Computed mutation trials of a nanobody against an alphaproteobacterial universal stress protein

The target was a universal stress protein from Alphaproteobacteria; the sequence used may be one domain of it. The binder was a nanobody of 113 residues. All structures and outcomes described here were computed, not measured in the laboratory. Residues are numbered sequentially along each chain.

Target sequence: MRAALRYACRRALHTGGRVALLRVVEPQEVQHFAMIGKMMAEEARQEAETLLERLATEVNETAGELPVLYVREGVPREELLSLIDEEPLISVLVLAAGTGPEGPGPLVSALTGRYVNRLRIPVTIVPGSLSDRAIDDLT

Starting nanobody sequence: QVQLQESGGGLVQPGGSLRLSCAASGTISRINQLGWYRQAPGKERELVASIFRSGFTLYAESVEGRFTISRDNVKNTLYLQMNSLKPEDTAMYYCRDVPGTSWGQGTQVTVSS

In the starting model, the nanobody sat across a target helix (Glu42 to Asn60), the adjoining loop (Leu66, Pro67) and a strand (Val68 to Val71). From CDR1, Asn32 hydrogen-bonded to target Arg45, and the Gln33 side chain bonded to the backbone of target Pro67 and Leu69. From CDR2, Phe52 packed on target Leu69, Ser54 hydrogen-bonded to Glu53, Phe56 lay against Glu53, and Leu58 filled a pocket formed by Ala56, Thr57, Asn60 and Leu66. Arg53 lay close to target Arg45, a like charge, while the backbone of Tyr59 bonded to Asn60. Val98 and Pro99 of CDR3 covered Val68, with Pro99 also reaching Tyr70, and framework Leu47 packed on Leu66. Each trial below was compared with the best design up to that point, called the reference.

1. Trial 1 combined S50N and R53K in CDR2. Ser50 made only slight contact with target Leu66, and Arg53 sat near target Arg45. The pair is predicted to be strongly deleterious, and the reference was kept. The variant could not be placed reliably, so its contacts are unknown. Lysine keeps the positive charge of arginine, so charge alone does not explain the result, and the two mutations cannot be separated.

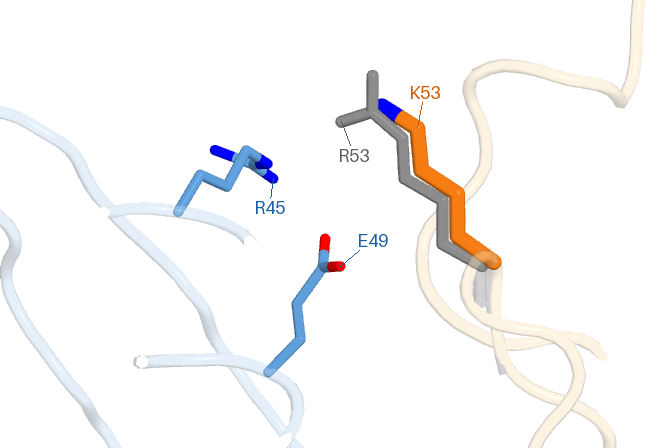
R53K (orange) over the old arginine (gray), laid onto the earlier pose, with target Arg45 and Glu49 in blue. These views use one predicted model apiece and draw its polar contacts as dashes; only those that persist from model to model count as bonds in the text.

2. Trial 2 combined Q33I in CDR1 with P99W in CDR3. Gln33 bonded to the target backbone at Pro67 and Leu69; Pro99 packed on Val68 and Tyr70. The double mutant comes out behind in the prediction, so the reference stood. No trustworthy pose was obtained. One possible reason is that isoleucine's side chain cannot form the hydrogen bonds made by glutamine, though the bulk of tryptophan may also have mattered.

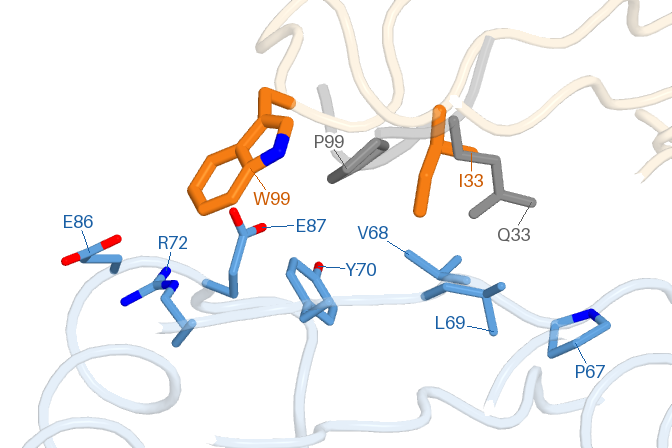
Q33I and P99W laid onto the earlier pose, near target residues including Pro67, Val68, Leu69 and Tyr70.

3. Trial 3 changed the same two positions, with Q33M and P99Y. The residues replaced were again the glutamine bonded to the Pro67 and Leu69 backbone and the proline resting on Val68 and Tyr70. Predicted binding is greatly reduced, and the reference was retained. The model gave no dependable contacts. Methionine, like isoleucine, lacks glutamine's polar amide, which may have contributed, but the share of each mutation is unresolved.

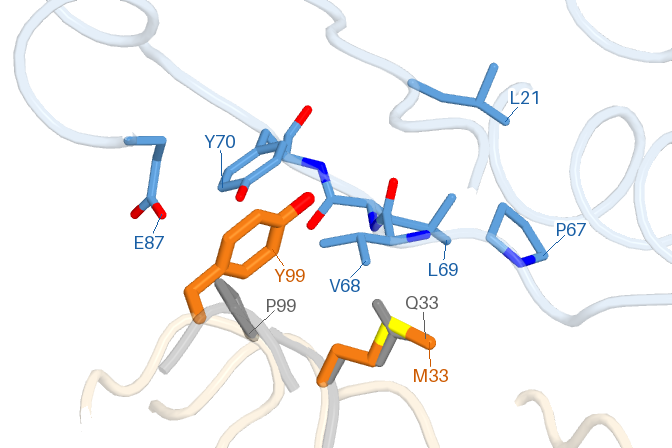
Q33M and P99Y laid onto the earlier pose, near target residues including Pro67, Val68, Leu69 and Tyr70.

4. Trial 4 joined Q33R to L58V. Besides the backbone bonds of Gln33, this altered Leu58, the CDR2 residue packed among target Ala56, Thr57, Asn60 and Leu66. The combination is predicted to be strongly deleterious; the reference did not change. Its binding pose was uncertain. Valine is smaller than leucine and may have filled the pocket less well, but the arginine could equally have been at fault.

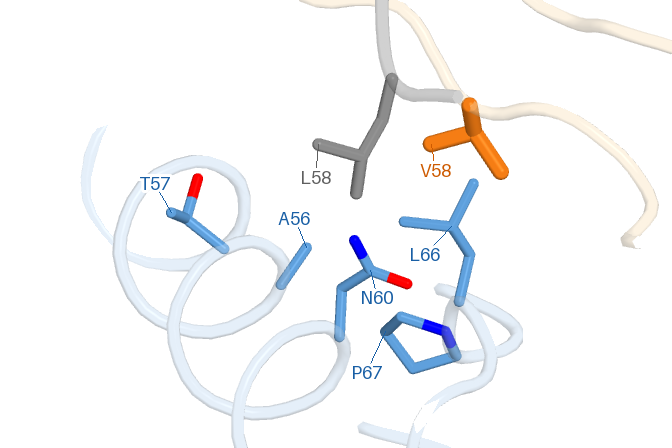
L58V beside target Ala56, Thr57, Asn60, Leu66 and Pro67.

5. Trial 5 made the single mutation N32S in CDR1, where Asn32 hydrogen-bonded to target Arg45. The prediction is neutral, and the reference was kept. Ser32 bonded to both Arg45 and Glu49, while Arg53 gained salt bridges with Glu42 and Glu49 and Phe52 also packed on Glu53. The small polar serine probably served much as asparagine had; the added contacts brought no clear predicted gain.

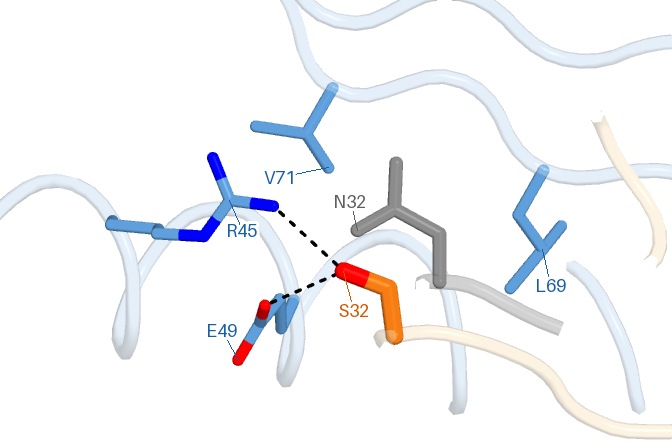
N32S beside target Arg45, Glu49, Leu69 and Val71.

6. Trial 6 paired S54D with L58I in CDR2. Ser54 hydrogen-bonded to target Glu53, and Leu58 occupied the Ala56, Thr57, Asn60 and Leu66 pocket. Predicted binding is much reduced, leaving the reference in place. The model did not settle on a pose. Aspartate would bring a negative charge towards the negative Glu53, a likely source of repulsion, although the effect of L58I was not isolated.

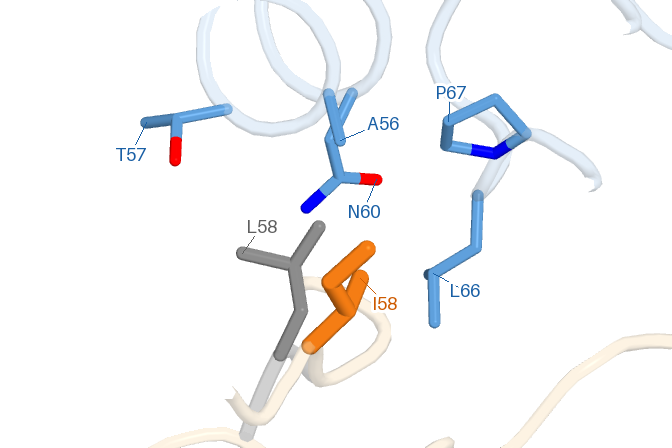
L58I laid onto the earlier pose, beside target Ala56, Thr57, Asn60, Leu66 and Pro67.

7. Trial 7 introduced S54G and F56Y, both at CDR2 positions facing target Glu53: Ser54 through a hydrogen bond, Phe56 through packing. This pair comes out far behind in the prediction, and the reference remained. No reliable contacts could be assigned. Glycine has no side chain with which to replace serine's bond, a plausible cause, but the added tyrosine hydroxyl cannot be ruled out.

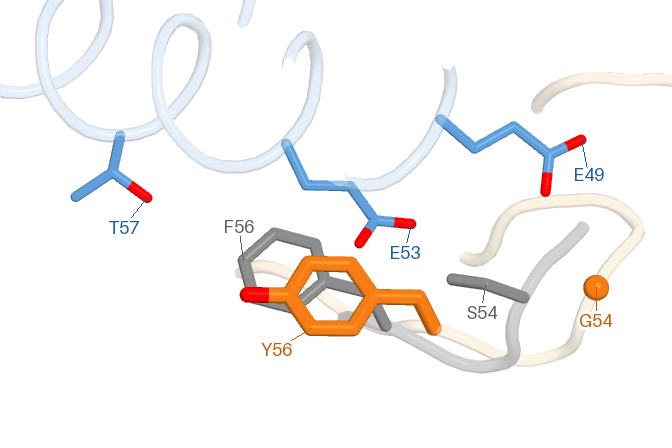
S54G and F56Y beside target Glu49, Glu53 and Thr57.

8. Trial 8 tested R30S alone. Arg30, in CDR1, made no steady contact with the target. The mutation is predicted to be beneficial, and the R30S design became the reference. Ser30 made no steady contact either, but Arg53 now formed salt bridges with target Glu42 and Glu49. Similar bridges appeared with N32S without a predicted gain, so the contacts do not fully explain this improvement.

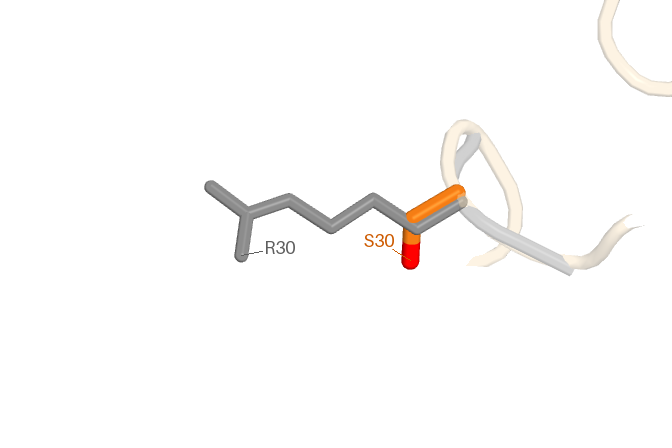
R30S, with no target residue close enough to be drawn.

9. Trial 9 tested L58M alone. In the reference, Leu58 packed on target Ala56, Thr57 and Leu66. Predicted binding is reduced, and the R30S design was kept. Met58 still packed on Ala56 and Leu66 and touched Asn60 in place of Thr57, while Pro99 lost its packing on Val68. Methionine is longer and more flexible than leucine, and probably fitted this pocket less neatly.

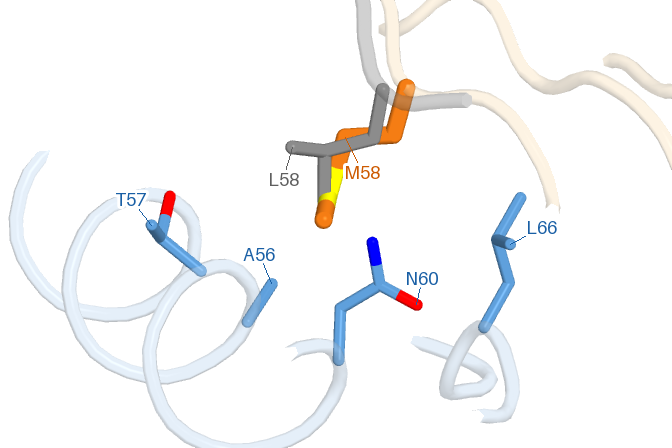
L58M beside target Ala56, Thr57, Asn60 and Leu66.

10. Trial 10 combined N32L in CDR1 with P99G in CDR3. Asn32 hydrogen-bonded to target Arg45, and Pro99 packed on Val68 and Tyr70. The pair comes out ahead in the prediction and was carried forward as the reference. Leu32 packed on Glu49, Leu69, Tyr70 and Val71, while Gly99 made only marginal contact. The nonpolar leucine suits the nonpolar strand residues and may account for the gain, though neither mutation was tested alone.

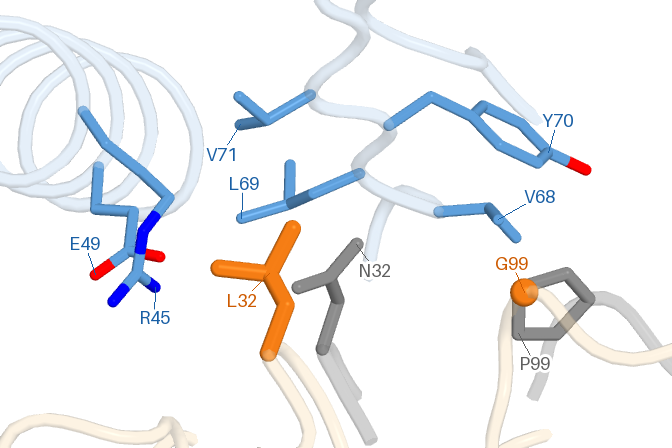
N32L and P99G beside target Arg45, Glu49, Val68, Leu69, Tyr70 and Val71.

11. Trial 11 paired F52L with R53L in CDR2. Phe52 packed on target Glu53 and Leu69; Arg53 bridged Glu42 and Glu49 while lying close to Arg45. The double mutant is predicted to be strongly deleterious, so the reference held. Leu52 kept both packing contacts and Gln33 gained one with Leu69, but Leu53 only grazed Glu49 and Leu58 lost Thr57. Loss of the positive charge facing the glutamates is a likely contributor.

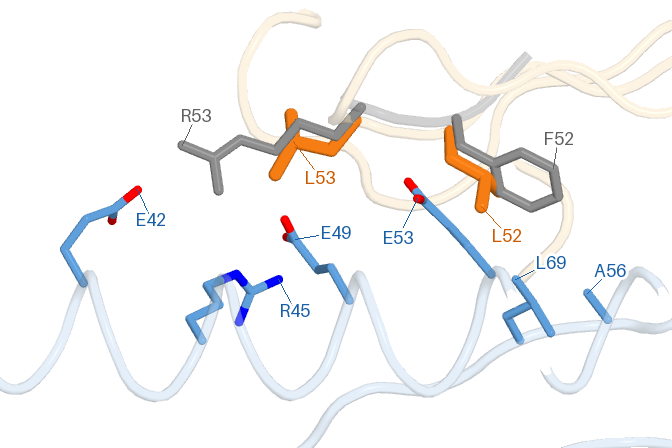
F52L and R53L beside target Glu42, Arg45, Glu49, Glu53, Ala56 and Leu69.

12. Trial 12 combined F52M with G99T. Phe52 packed on target Glu53 and Leu69, whereas Gly99 made little contact with Val68, Tyr70 and Glu87. Predicted binding is improved, and this design became the reference. Met52 preserved both contacts, Thr99 packed on Tyr70, and Gln33 also packed on Leu69. Threonine supplies a small side chain that glycine lacks, which may have helped; the two contributions remain unseparated.

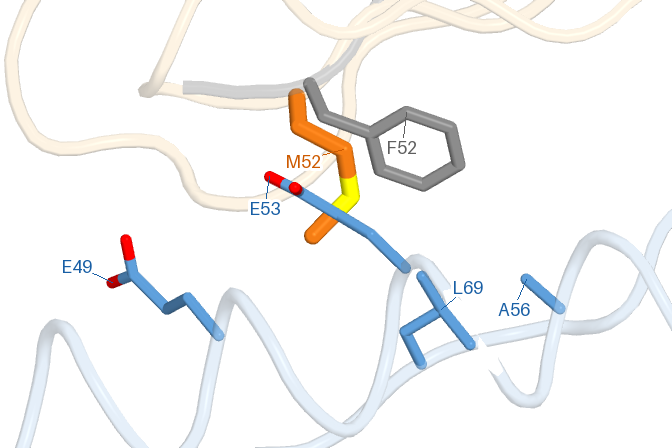
F52M beside target Glu49, Glu53, Ala56 and Leu69.

13. Trial 13 joined M52V to R53F. Met52 packed on target Glu53 and Leu69, and Arg53 formed a salt bridge with Glu49 despite lying near Arg45. The pair comes out far behind in the prediction; the reference was unchanged. Its pose was not dependable. Phenylalanine cannot replace arginine's charge opposite Glu49, a probable weakness, but the shorter valine may also have contributed.

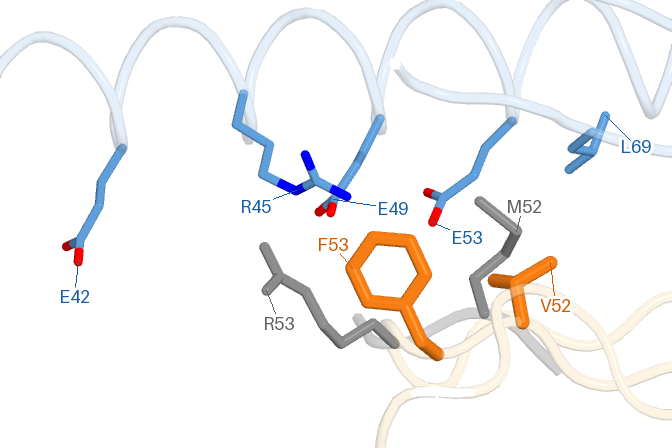
M52V and R53F beside target Glu42, Arg45, Glu49, Glu53 and Leu69.

14. Trial 14 made Y59N alone, at the CDR2 residue whose backbone hydrogen-bonded to target Asn60. Its predicted effect is neutral, and the reference stayed in place. Asn59 kept the same backbone bond. Because that bond does not depend on the side chain, the exchange was probably tolerated for this reason.

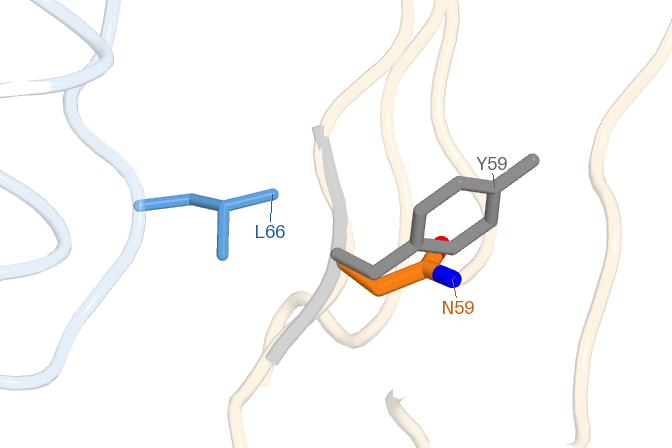
Y59N beside target Leu66.

15. Trial 15 tested Q33F alone. Gln33 bonded to the backbone of target Pro67 and Leu69 and also packed on Leu69. The mutation is predicted to be strongly deleterious, and the reference was retained. No confident placement emerged. Phenylalanine is nonpolar and cannot make the side-chain hydrogen bonds of glutamine, which probably outweighed any benefit of its ring.

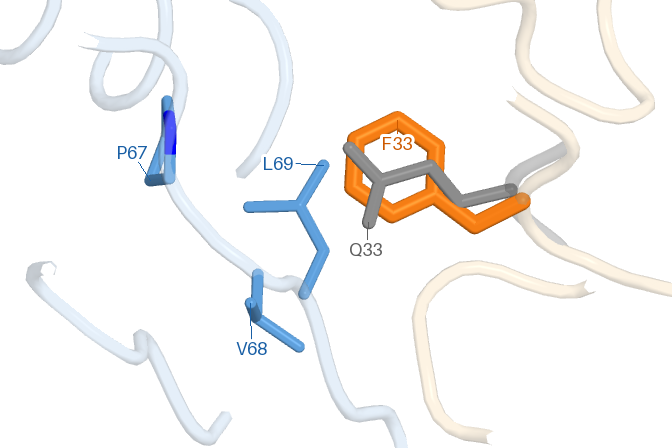
Q33F laid onto the earlier pose, beside target Pro67, Val68 and Leu69.

16. Trial 16 combined Q33E with L58G. Gln33 held the Pro67 and Leu69 backbone, and Leu58 packed on target Ala56, Thr57 and Leu66. Predicted binding is greatly reduced, and the reference did not change. The pose was again unreliable. Glycine removes the whole side chain that filled the pocket, a likely loss, while the effect of glutamate's negative charge cannot be judged separately.

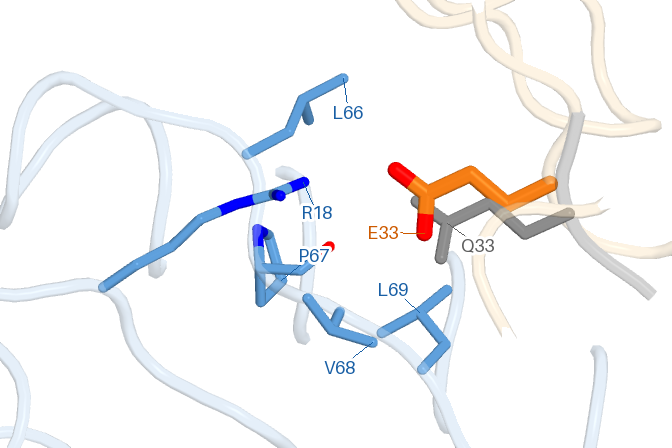
Q33E beside target Arg18, Leu66, Pro67, Val68 and Leu69.

17. Trial 17 made R53L alone. Arg53 formed a salt bridge with target Glu49 and lay close to Arg45. The mutation comes out behind in the prediction, so the reference was kept. Leu53 made no steady contact with the target. Losing the charge that paired with Glu49 probably cost more than was saved by relieving the proximity to Arg45.

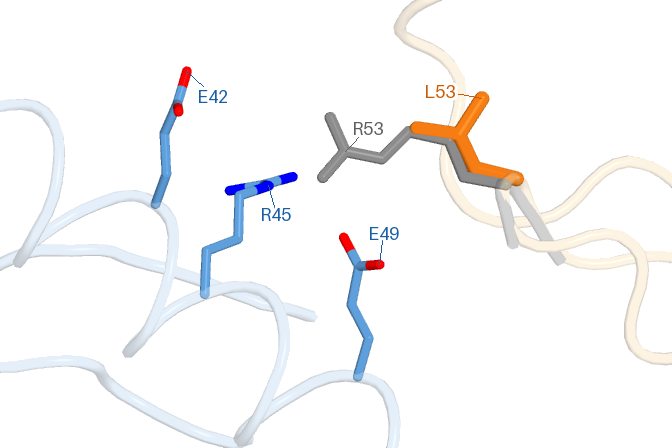
R53L beside target Glu42, Arg45 and Glu49.

The best design overall was therefore the one from trial 12, which carries R30S, N32L, F52M and P99T relative to the start. Its predicted improvement over the starting design is large, and its modelled interface is confident.

Final nanobody sequence: QVQLQESGGGLVQPGGSLRLSCAASGTISSILQLGWYRQAPGKERELVASIMRSGFTLYAESVEGRFTISRDNVKNTLYLQMNSLKPEDTAMYYCRDVTGTSWGQGTQVTVSS

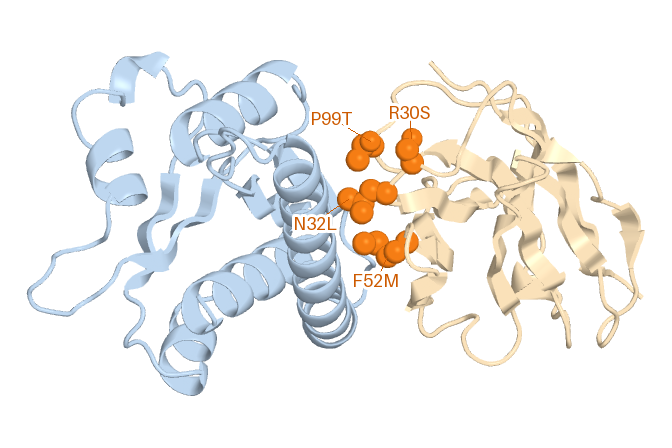
The whole final complex, with the target pale blue, the binder pale orange and the side chains that differ from the start as orange spheres.

Taken together, the predictions favor a binder that matches three surfaces of this target. At the Pro67 and Leu69 backbone, they favor glutamine at position 33: phenylalanine alone was strongly unfavorable, and every pair that replaced this glutamine also lost ground. In the pocket around Ala56, Thr57 and Leu66, they favor leucine at 58; methionine alone was worse, and valine, isoleucine and glycine appeared only in losing pairs. Facing Glu42 and Glu49, they favor arginine at 53, since leucine alone was worse; the failure of lysine came in a pair and remains ambiguous.

Near the strand, a nonpolar leucine at 32 and a small threonine at 99 are favored, though both arrived in pairs. Large aromatic residues at 99 are best avoided, with the caution that they were tried only alongside changes to Gln33. Methionine at 52 keeps the packing on Glu53 and Leu69. Serine at 54 and phenylalanine at 56 are worth keeping opposite Glu53, although their replacements were never tested alone. Position 59 tolerates a change of side chain because its contact comes from the backbone, and serine is favored over arginine at 30 for reasons the contacts leave open.